The starting design is a 68-residue minibinder, two helices preceded by a short loop, set against bacterial D-alanine–D-alanine ligase.

Target sequence: MTRNRDPMHTRGQDDMTTPRKTRVAVVFGGRSTEHAISCVSAGSVLGALDPDAYEVVPVGITREGAWVLPTADPSRLSIADGRLPEITGQSGAAVVLPADPTSNGLMVVDPADGVSSLAGVDVVFPVLHGAYGEDGTIQGMLEMAGVPYVGANVFASAAGMDKEFTKKLAAAEGIPVGPYAVLRAGCSLSEADKERLGLPVFVKPSRAGSSYGINKVSDWAELDAAVAEARQIDPKVLVEAAIVGREIECGVLEGEAGGAPEASLLAEIVVSGHEFYDFEAKYLEDGDAYRLPADLPAEVTRQVQEYARRTFTALDCAGLARVDFFVTDDQQVLLNEINTMPGFTPRSMFPLMWAATGLEYPKMIDRLIRTALSRGTGLH

Starting binder: MKLDNISDDMLFRFIGRLDLRIQIIREKAEENGSDEEKARKYEEELEKAKRKKEILIRILEKRMKEQR

This is the structural model for those sequences.
Amino acid sequence: MTRNRDPMHTRGQDDMTTPRKTRVAVVFGGRSTEHAISCVSAGSVLGALDPDAYEVVPVGITREGAWVLPTADPSRLSIADGRLPEITGQSGAAVVLPADPTSNGLMVVDPADGVSSLAGVDVVFPVLHGAYGEDGTIQGMLEMAGVPYVGANVFASAAGMDKEFTKKLAAAEGIPVGPYAVLRAGCSLSEADKERLGLPVFVKPSRAGSSYGINKVSDWAELDAAVAEARQIDPKVLVEAAIVGREIECGVLEGEAGGAPEASLLAEIVVSGHEFYDFEAKYLEDGDAYRLPADLPAEVTRQVQEYARRTFTALDCAGLARVDFFVTDDQQVLLNEINTMPGFTPRSMFPLMWAATGLEYPKMIDRLIRTALSRGTGLH
Amino acid sequence: MKLDNISDDMLFRFIGRLDLRIQIIREKAEENGSDEEKARKYEEELEKAKRKKEILIRILEKRMKEQR
Repeated sequence: MTRNRDPMHTRGQDDMTTPRKTRVAVVFGGRSTEHAISCVSAGSVLGALDPDAYEVVPVGITREGAWVLPTADPSRLSIADGRLPEITGQSGAAVVLPADPTSNGLMVVDPADGVSSLAGVDVVFPVLHGAYGEDGTIQGMLEMAGVPYVGANVFASAAGMDKEFTKKLAAAEGIPVGPYAVLRAGCSLSEADKERLGLPVFVKPSRAGSSYGINKVSDWAELDAAVAEARQIDPKVLVEAAIVGREIECGVLEGEAGGAPEASLLAEIVVSGHEFYDFEAKYLEDGDAYRLPADLPAEVTRQVQEYARRTFTALDCAGLARVDFFVTDDQQVLLNEINTMPGFTPRSMFPLMWAATGLEYPKMIDRLIRTALSRGTGLH
Repeated sequence: MKLDNISDDMLFRFIGRLDLRIQIIREKAEENGSDEEKARKYEEELEKAKRKKEILIRILEKRMKEQR
């Protein structure tokens, strides 16, 4: 019997007979001072992706902002011979993201071979911290290109990066924040604000991570120098009253299938960034830099977890966030900040908190990709 | 040094702060290059900061080898 046919019955089905793997572009490196942890985190992500479910496209971004197609070998993204990893312009062929959503996504530009498409990238996993990664910029490019991506959307990334707007949005939802003042470019802290805030204060760039440019001011004579230093990073500066309390972190994940956001077990940060000057002496003598789970009363734990979920919702956040709090001696919970792309190695705090909660690193990554694919781009 | 209970986030944060401190020390050393006593003090502080940075990087490197 010759194979013949119902021609209409067989047309268009040949592509559907073998399930194909989800093609994930992992994007790392970048222009910020957090380039090295981005590379190390990406190496960990690459190693944790199930090769039976995922096909991986590594995309490096140099410190200058050039997009390149480096080798896929995760060991090249680790620390070797005492040297931090770095993506350079000599790492591989150039990569371009067309804004045209009808294109096939990422393109490779090879001087010898011309332009070719990366084989239909299904989702981007941006492992980029700080400026140009955690601030809505790459998210806006991916939205324009129509490519699904892991993590916070344009608005939540931008608002989460900006300490002013994180605090304003959280406060509007009844989440307590500590006293603060915003200094616009060229403005000085008023005498009324000095009285309201008291000493000490922390002077921070409004839109920067990694503690860069943050100074504790214990004497008002030091304030102008601290503000000037912060202004080298961001013309908008935040001045916060120092909070005496424990530093508590909570991981939040977007709920699956439209479910509510989920909160992790809590970590306490024992050696904080605001203690930088004393840190080196204390650090060398004290072996513990965090406690997981945090030792807090159950009611305080539930309140931190609820505030973390509500902050995530207040920013209209997606994917993931790490939400950071102070808990005072009288058990008041105050929002400090939100991080929409926290450090992402298996020994970074966000993955550690989720592992302690029962969600292992590979399964967490799979979940992040699945929720990104379900969400897609555009308004939801 | 006992660093078993410190996150990778914190190690990278401290490396970044040490890099900034090294930059500031170098700038101060250039501003005071004609003062032999200050220049010697700045070089001593520079070497301390570099050594601390090397220790932190070694901890991270060891962790990554153990994950293999």

The binder's loop lies along target Tyr283 and Ala289. Its first helix runs from target Arg347 toward Tyr212, and its second rests against the target loop around Ile79. All structures and binding effects described here are computed, not measured in a laboratory. Each mutant carries replacements in the current lead, the best binder so far.

What does Ile6Met/Ser7Ala do in the binder's loop, where Ile6 touches target Tyr283 and Ala289, and Ser7 meets target Tyr290?

Result: The mutant ranks better and becomes the current lead. Met6 keeps both partners and adds target Val271, while Ala7 settles against target Ser348 and Met349. Fuller nonpolar packing may explain the gain, though neither replacement is tested alone.

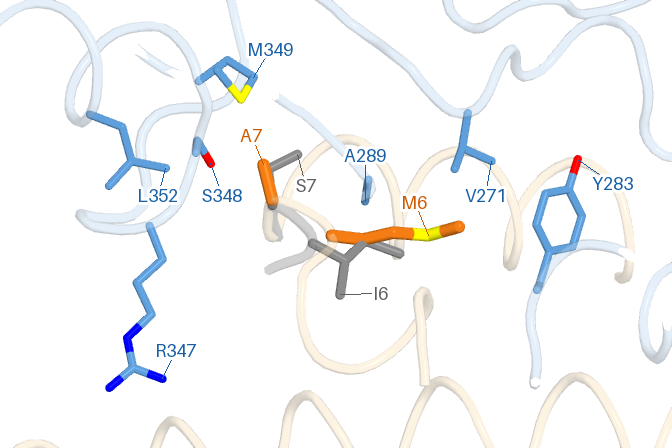
Ile6Met/Ser7Ala near target Val271, Tyr283 and Met349, with old side chains gray, new ones orange and target residues blue. Here and below, any dashes link polar atoms that lie close in one sampled model; some don't hold up in repeat predictions, and the text doesn't count them.

How does Met1Val/Leu56Phe fare, given that Met1 contacts target Leu284 and Asp286, and second-helix Leu56 touches target Phe279?

Result: It scores level with the current lead and is set aside. Val1 shifts to target Val271, Asp288 and Ala289, and Phe56 stays on Phe279. The loop seems to trade one set of contacts for another.

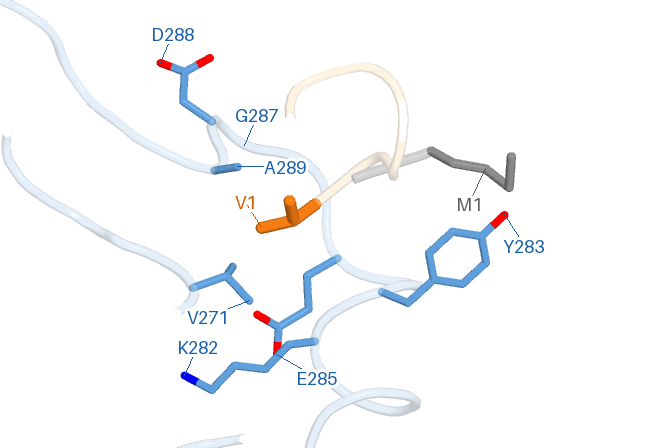
Met1Val near target Val271, Asp288 and Ala289, with the old binder overlaid on the new pose.

Binder Lys2 pairs its backbone with target Tyr283 and Glu285, while second-helix Glu61 hydrogen-bonds to the target backbone at Asp81 and Gly82. What follows from Lys2Arg/Glu61Ala?

Result: The ranking hardly moves, so the current lead stays. Arg2 adds hydrogen bonds to the target backbone. Ala61 gives up its own but removes a negative charge near Asp81, and these effects may cancel.

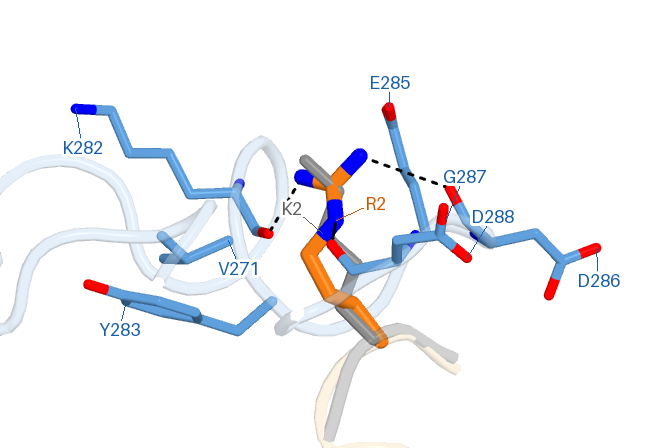
Lys2Arg beside target Lys282, Asp286 and Asp288.

In the first helix, Phe12 sits on target Ala36, Ile37 and Val40, and Gly16 grazes target Tyr212. What about Phe12Trp/Gly16Leu?

Result: Predicted binding is about the same, and neither replacement is kept. Trp12 also reaches target Ile79 and Leu84, and Leu16 meets target Thr33 and Glu34, with no evident benefit.

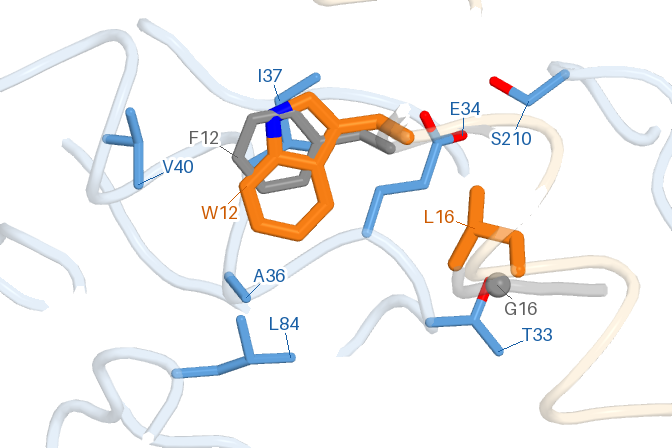
Phe12Trp/Gly16Leu among target Thr33, Glu34, Ile37 and Leu84.

What happens with Phe12Trp/Arg13Lys, which also changes an arginine lying against target Ser210 and Ser211, near target Arg322?

Result: It ties with the current lead, which stands. Trp12 spreads as before, and Lys13 retains Ser211. Lysine is still positive, so any repulsion from Arg322 probably persists.

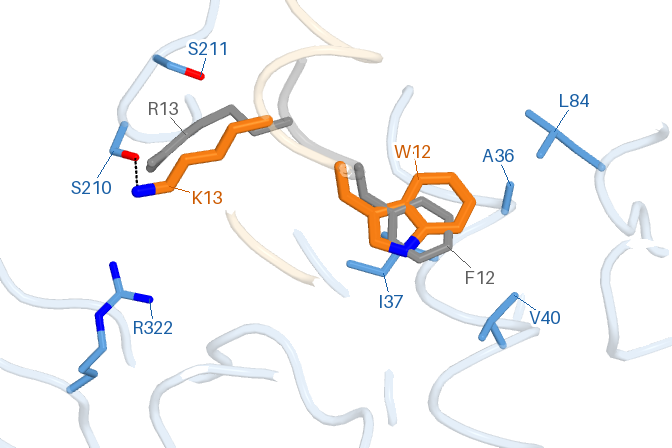
Phe12Trp/Arg13Lys with target Ile37, Ser211 and Arg322.

Where does Gly16Asn/Glu61Gln land, replacing the glycine near target Tyr212 and the glutamate beside target Asp81?

Result: It ranks about equally and is not adopted. Asn16 rests on Tyr212, and Gln61 preserves the hydrogen bonds without the negative charge, suggesting that this repulsion costs little.

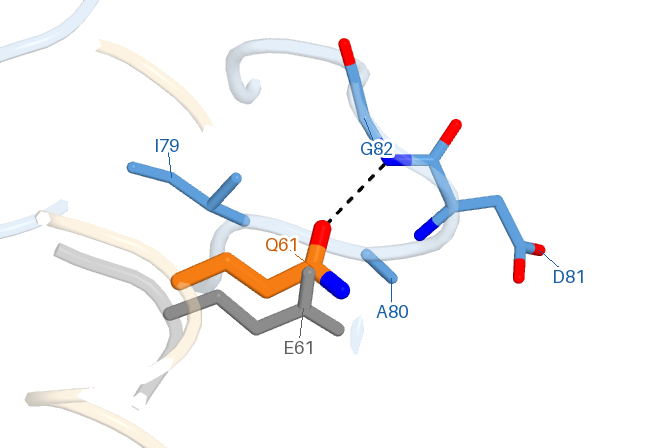
Glu61Gln beside target Ile79, Ala80, Asp81 and Gly82.

Binder Asn5 hydrogen-bonds to the backbone of target Gly287, and Asp8, opening the first helix, engages target Thr345 and Arg347. How does Asn5Trp/Asp8His compare?

Result: The two designs perform alike in silico, leaving the current lead in place. Trp5 only brushes target Tyr290, while His8 reproduces the aspartate's contacts. Neither original side chain appears essential.

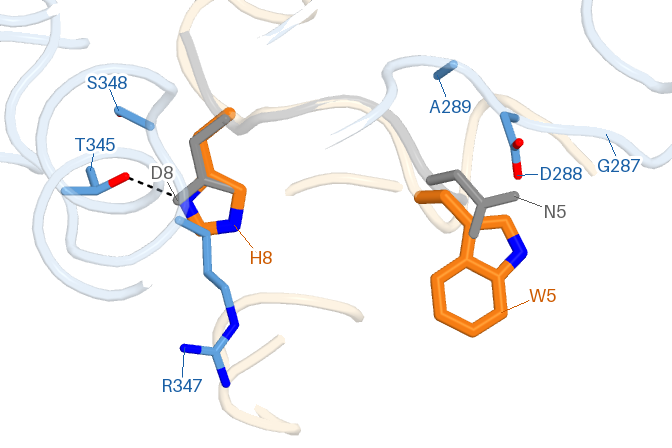
Asn5Trp/Asp8His near target Gly287, Thr345 and Arg347.

First-helix Asp9 forms a salt bridge with target Arg322 and a hydrogen bond to the backbone of target Met349; binder Arg17 bonds to the backbone of target Gly273. What does Asp9Trp/Arg17Tyr do?

Result: This mutant scores far below the current lead and is dropped. Trp9 touches target Ser348 and Tyr17 target Phe276, but those polar links are gone. Aromatic bulk probably cannot substitute for them, although the two replacements' shares are unknown.

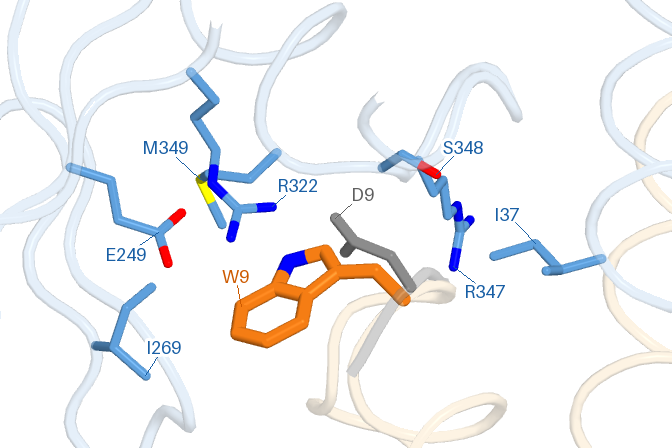
Asp9Trp among target Arg322, Ser348 and Met349.

And Ala7Ser/Lys52Arg, where Ala7 lies against target Ser348 and Met349, and second-helix Lys52 against target Phe279?

Result: No real difference emerges, and the current lead remains. Ser7 keeps the same neighbors, so either small residue seems to fit. Arg52 adds a salt bridge to target Glu280 without apparent reward.

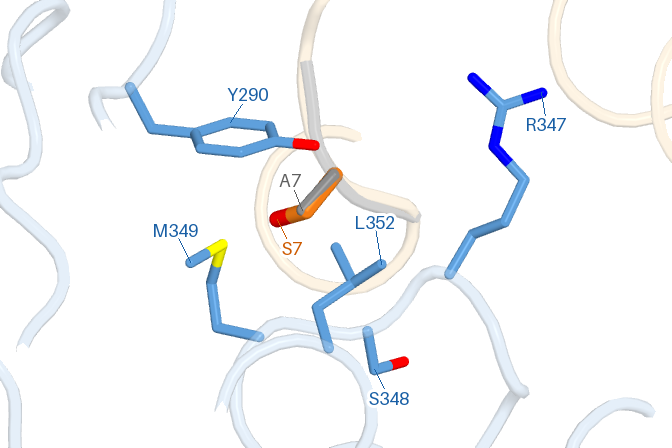
Ala7Ser beside target Tyr290, Ser348 and Met349.

First-helix Leu20 touches target Tyr212, and binder Lys52 leans on target Phe279. What comes of Leu20Trp/Lys52Tyr?

Result: It outperforms the current lead in silico and takes its place. Trp20 covers target Tyr212, Gly213, Glu229, Gln232 and Ile233, hydrogen-bonding to Glu229. Tyr52 keeps Phe279 and hydrogen-bonds to target Glu280. Both combine a broad ring with a donor suited to a carboxylate, so either or both may contribute.

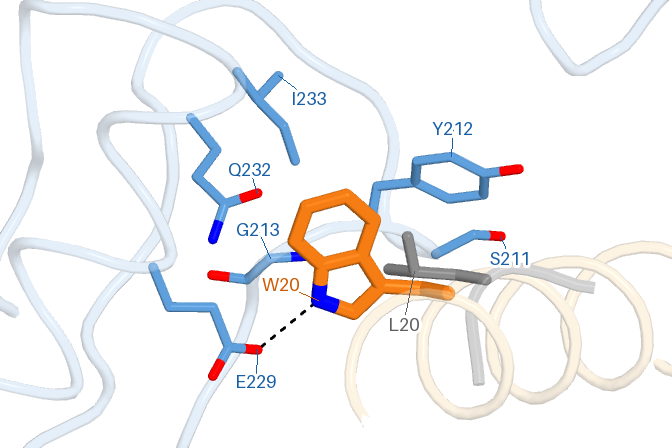
Leu20Trp among target Tyr212, Glu229, Gln232 and Ile233.

What is the effect of Leu3Gln/Phe12Met, when Leu3 nestles against target Phe279, Tyr283 and Leu284, and Phe12 against target Ala36, Ile37 and Val40?

Result: The mutant is expected to be a weaker binder and is discarded. Gln3 finds no lasting partner, and neighboring Lys2 loses its backbone pairing. Met12 exchanges Val40 for target Leu84. A polar residue may loosen the loop, though losing the ring could also matter.

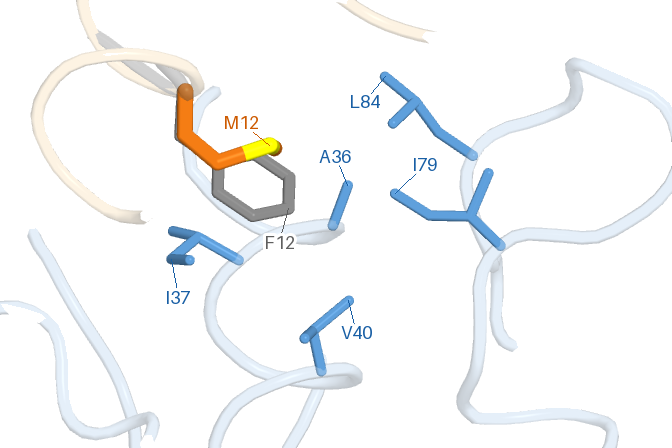
Phe12Met near target Ala36, Ile37, Val40 and Leu84.

First-helix Leu18 contacts target Phe276, and second-helix Met64 contacts target Val40. How does Leu18Pro/Met64Ala rank?

Result: It ranks far worse and is not kept. Pro18 still meets Phe276, while Ala64 only skims target Ser78 and Ile79. Proline lacks the backbone hydrogen-bond donor a helix uses, so distortion is plausible, but its effect is not isolated.

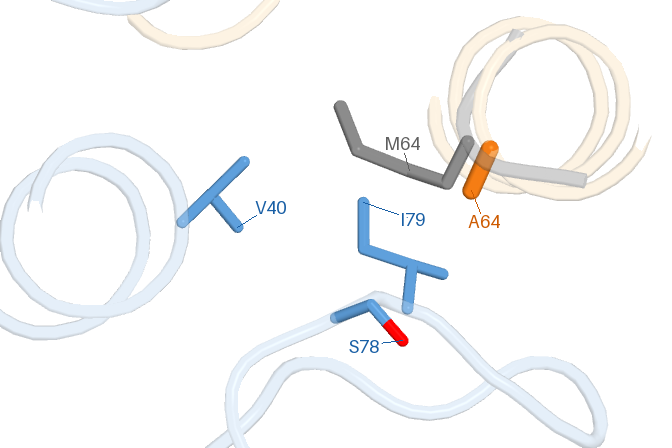
Met64Ala with target Val40, Ser78 and Ile79.

What about Glu27Gly/Met64Glu, changing a first-helix glutamate hydrogen-bonded to target Gln232 along with that same methionine on Val40?

Result: It scores on a par with the current lead, which is retained. Gly27 has no stable contact, and Glu64 turns to target Ser78 and Ile79. Met64 thus looks dispensable, adding to the suspicion of proline in the previous mutant.

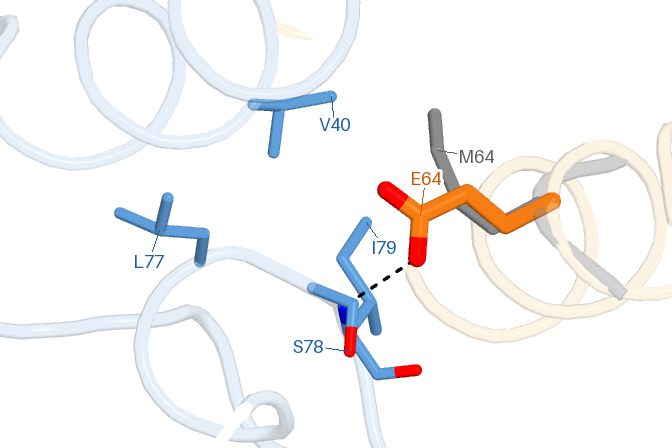
Met64Glu near target Val40, Ser78 and Ile79.

First-helix Phe14 lies among target Gly273, Phe276, Phe279 and Tyr283, with binder Met64 still on Val40. What does Phe14Leu/Met64Lys bring?

Result: Expected binding is essentially unchanged, as is the current lead. Leu14 keeps all but Phe279, and Lys64 touches target Ser78. A smaller hydrophobic side chain apparently suffices at position 14.

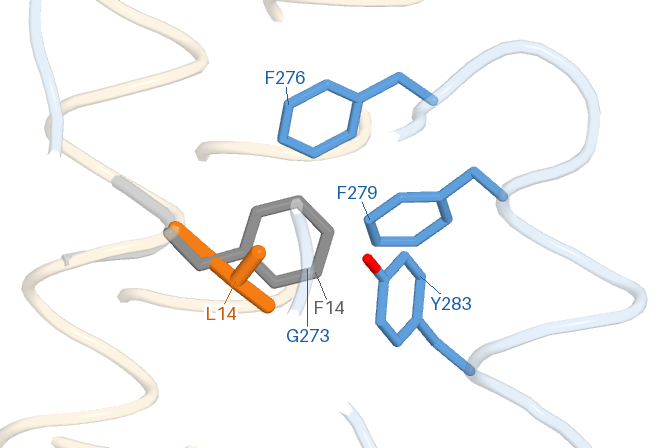
Phe14Leu among target Gly273, Phe276, Phe279 and Tyr283.

How does Asp8His/Trp20Ser perform, given Asp8's contacts with target Thr345 and Arg347, and Trp20's with the target patch around Tyr212 and Glu229?

Result: It underperforms in silico and is set aside. His8 maintains its contacts, but Ser20 retains only Tyr212. Since Asp8His is tolerated in an earlier pairing, losing tryptophan is the likelier cause.

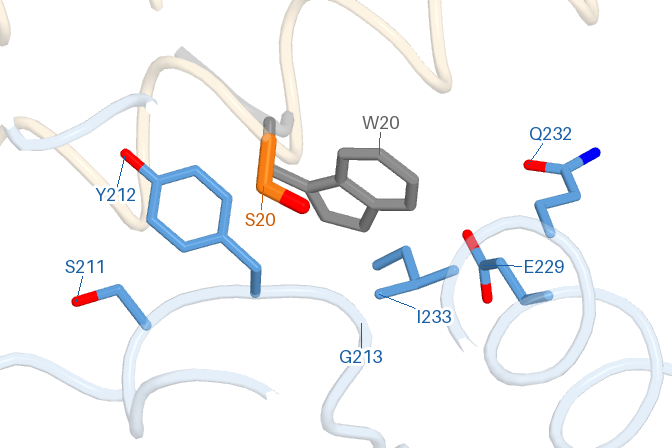
Trp20Ser beside target Tyr212, Glu229 and Ile233.

Where does Met1Ser/Phe12Trp fall, with Met1 on target Leu284 and Asp286, and Phe12 on target Ala36, Ile37 and Val40?

Result: It ranks alongside the current lead without displacing it. Ser1 preserves methionine's contacts, while Trp12 trades Val40 for target Ile79 and Leu84. Either aromatic residue seems to serve there.

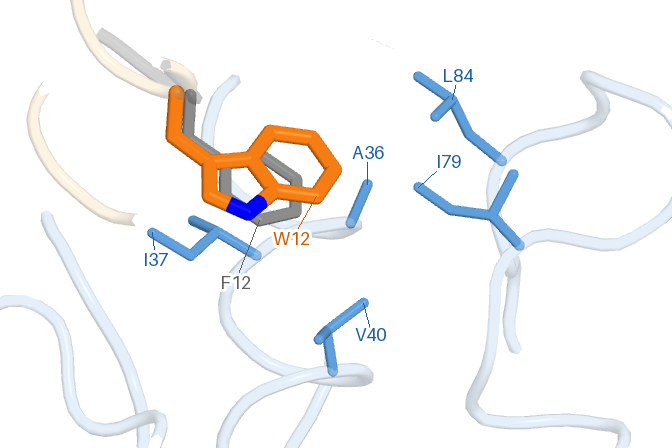
Phe12Trp among target Ala36, Ile37, Ile79 and Leu84.

The best design overall carries Ile6Met/Ser7Ala/Leu20Trp/Lys52Tyr. It ranks far better than the start, and its interface is predicted with confidence.

Final binder: MKLDNMADDMLFRFIGRLDWRIQIIREKAEENGSDEEKARKYEEELEKAKRYKEILIRILEKRMKEQR

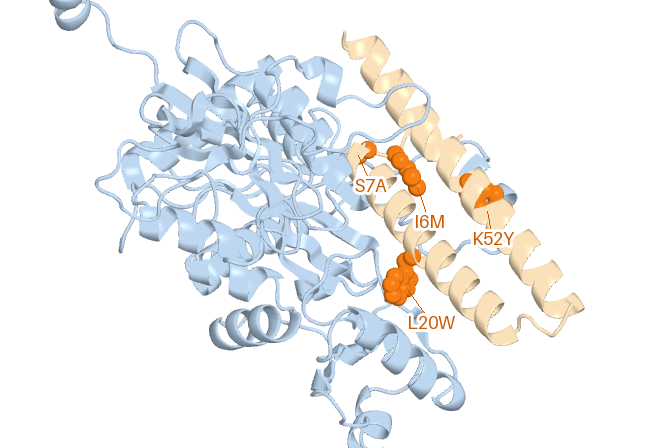
The final complex, with the target pale blue, the binder pale orange and side chains that differ from the start as orange spheres.

Because replacements come in pairs, the preferences at single positions are inferences. In the binder's loop, the predictions favor hydrophobic Leu3 and Met6 around target Tyr283, followed by a small residue at 7. Along the first helix, they favor Asp9 facing target Arg322, an aromatic ring at 12 against target Ala36 and Ile37, a hydrophobic residue at 14, and Arg17 bonding to the target backbone. They also favor rings that donate hydrogen bonds: Trp20 toward target Glu229 and Tyr52 toward target Glu280.

Binder positions 1, 16 and 61 appear tolerant, and 64 accepts long side chains of either charge. The predictions argue against proline within the first helix, aromatics in place of both Asp9 and Arg17, a polar residue at 3 combined with loss of the ring at 12, and a small side chain at 20. Extra contacts alone often leave predicted binding where it was.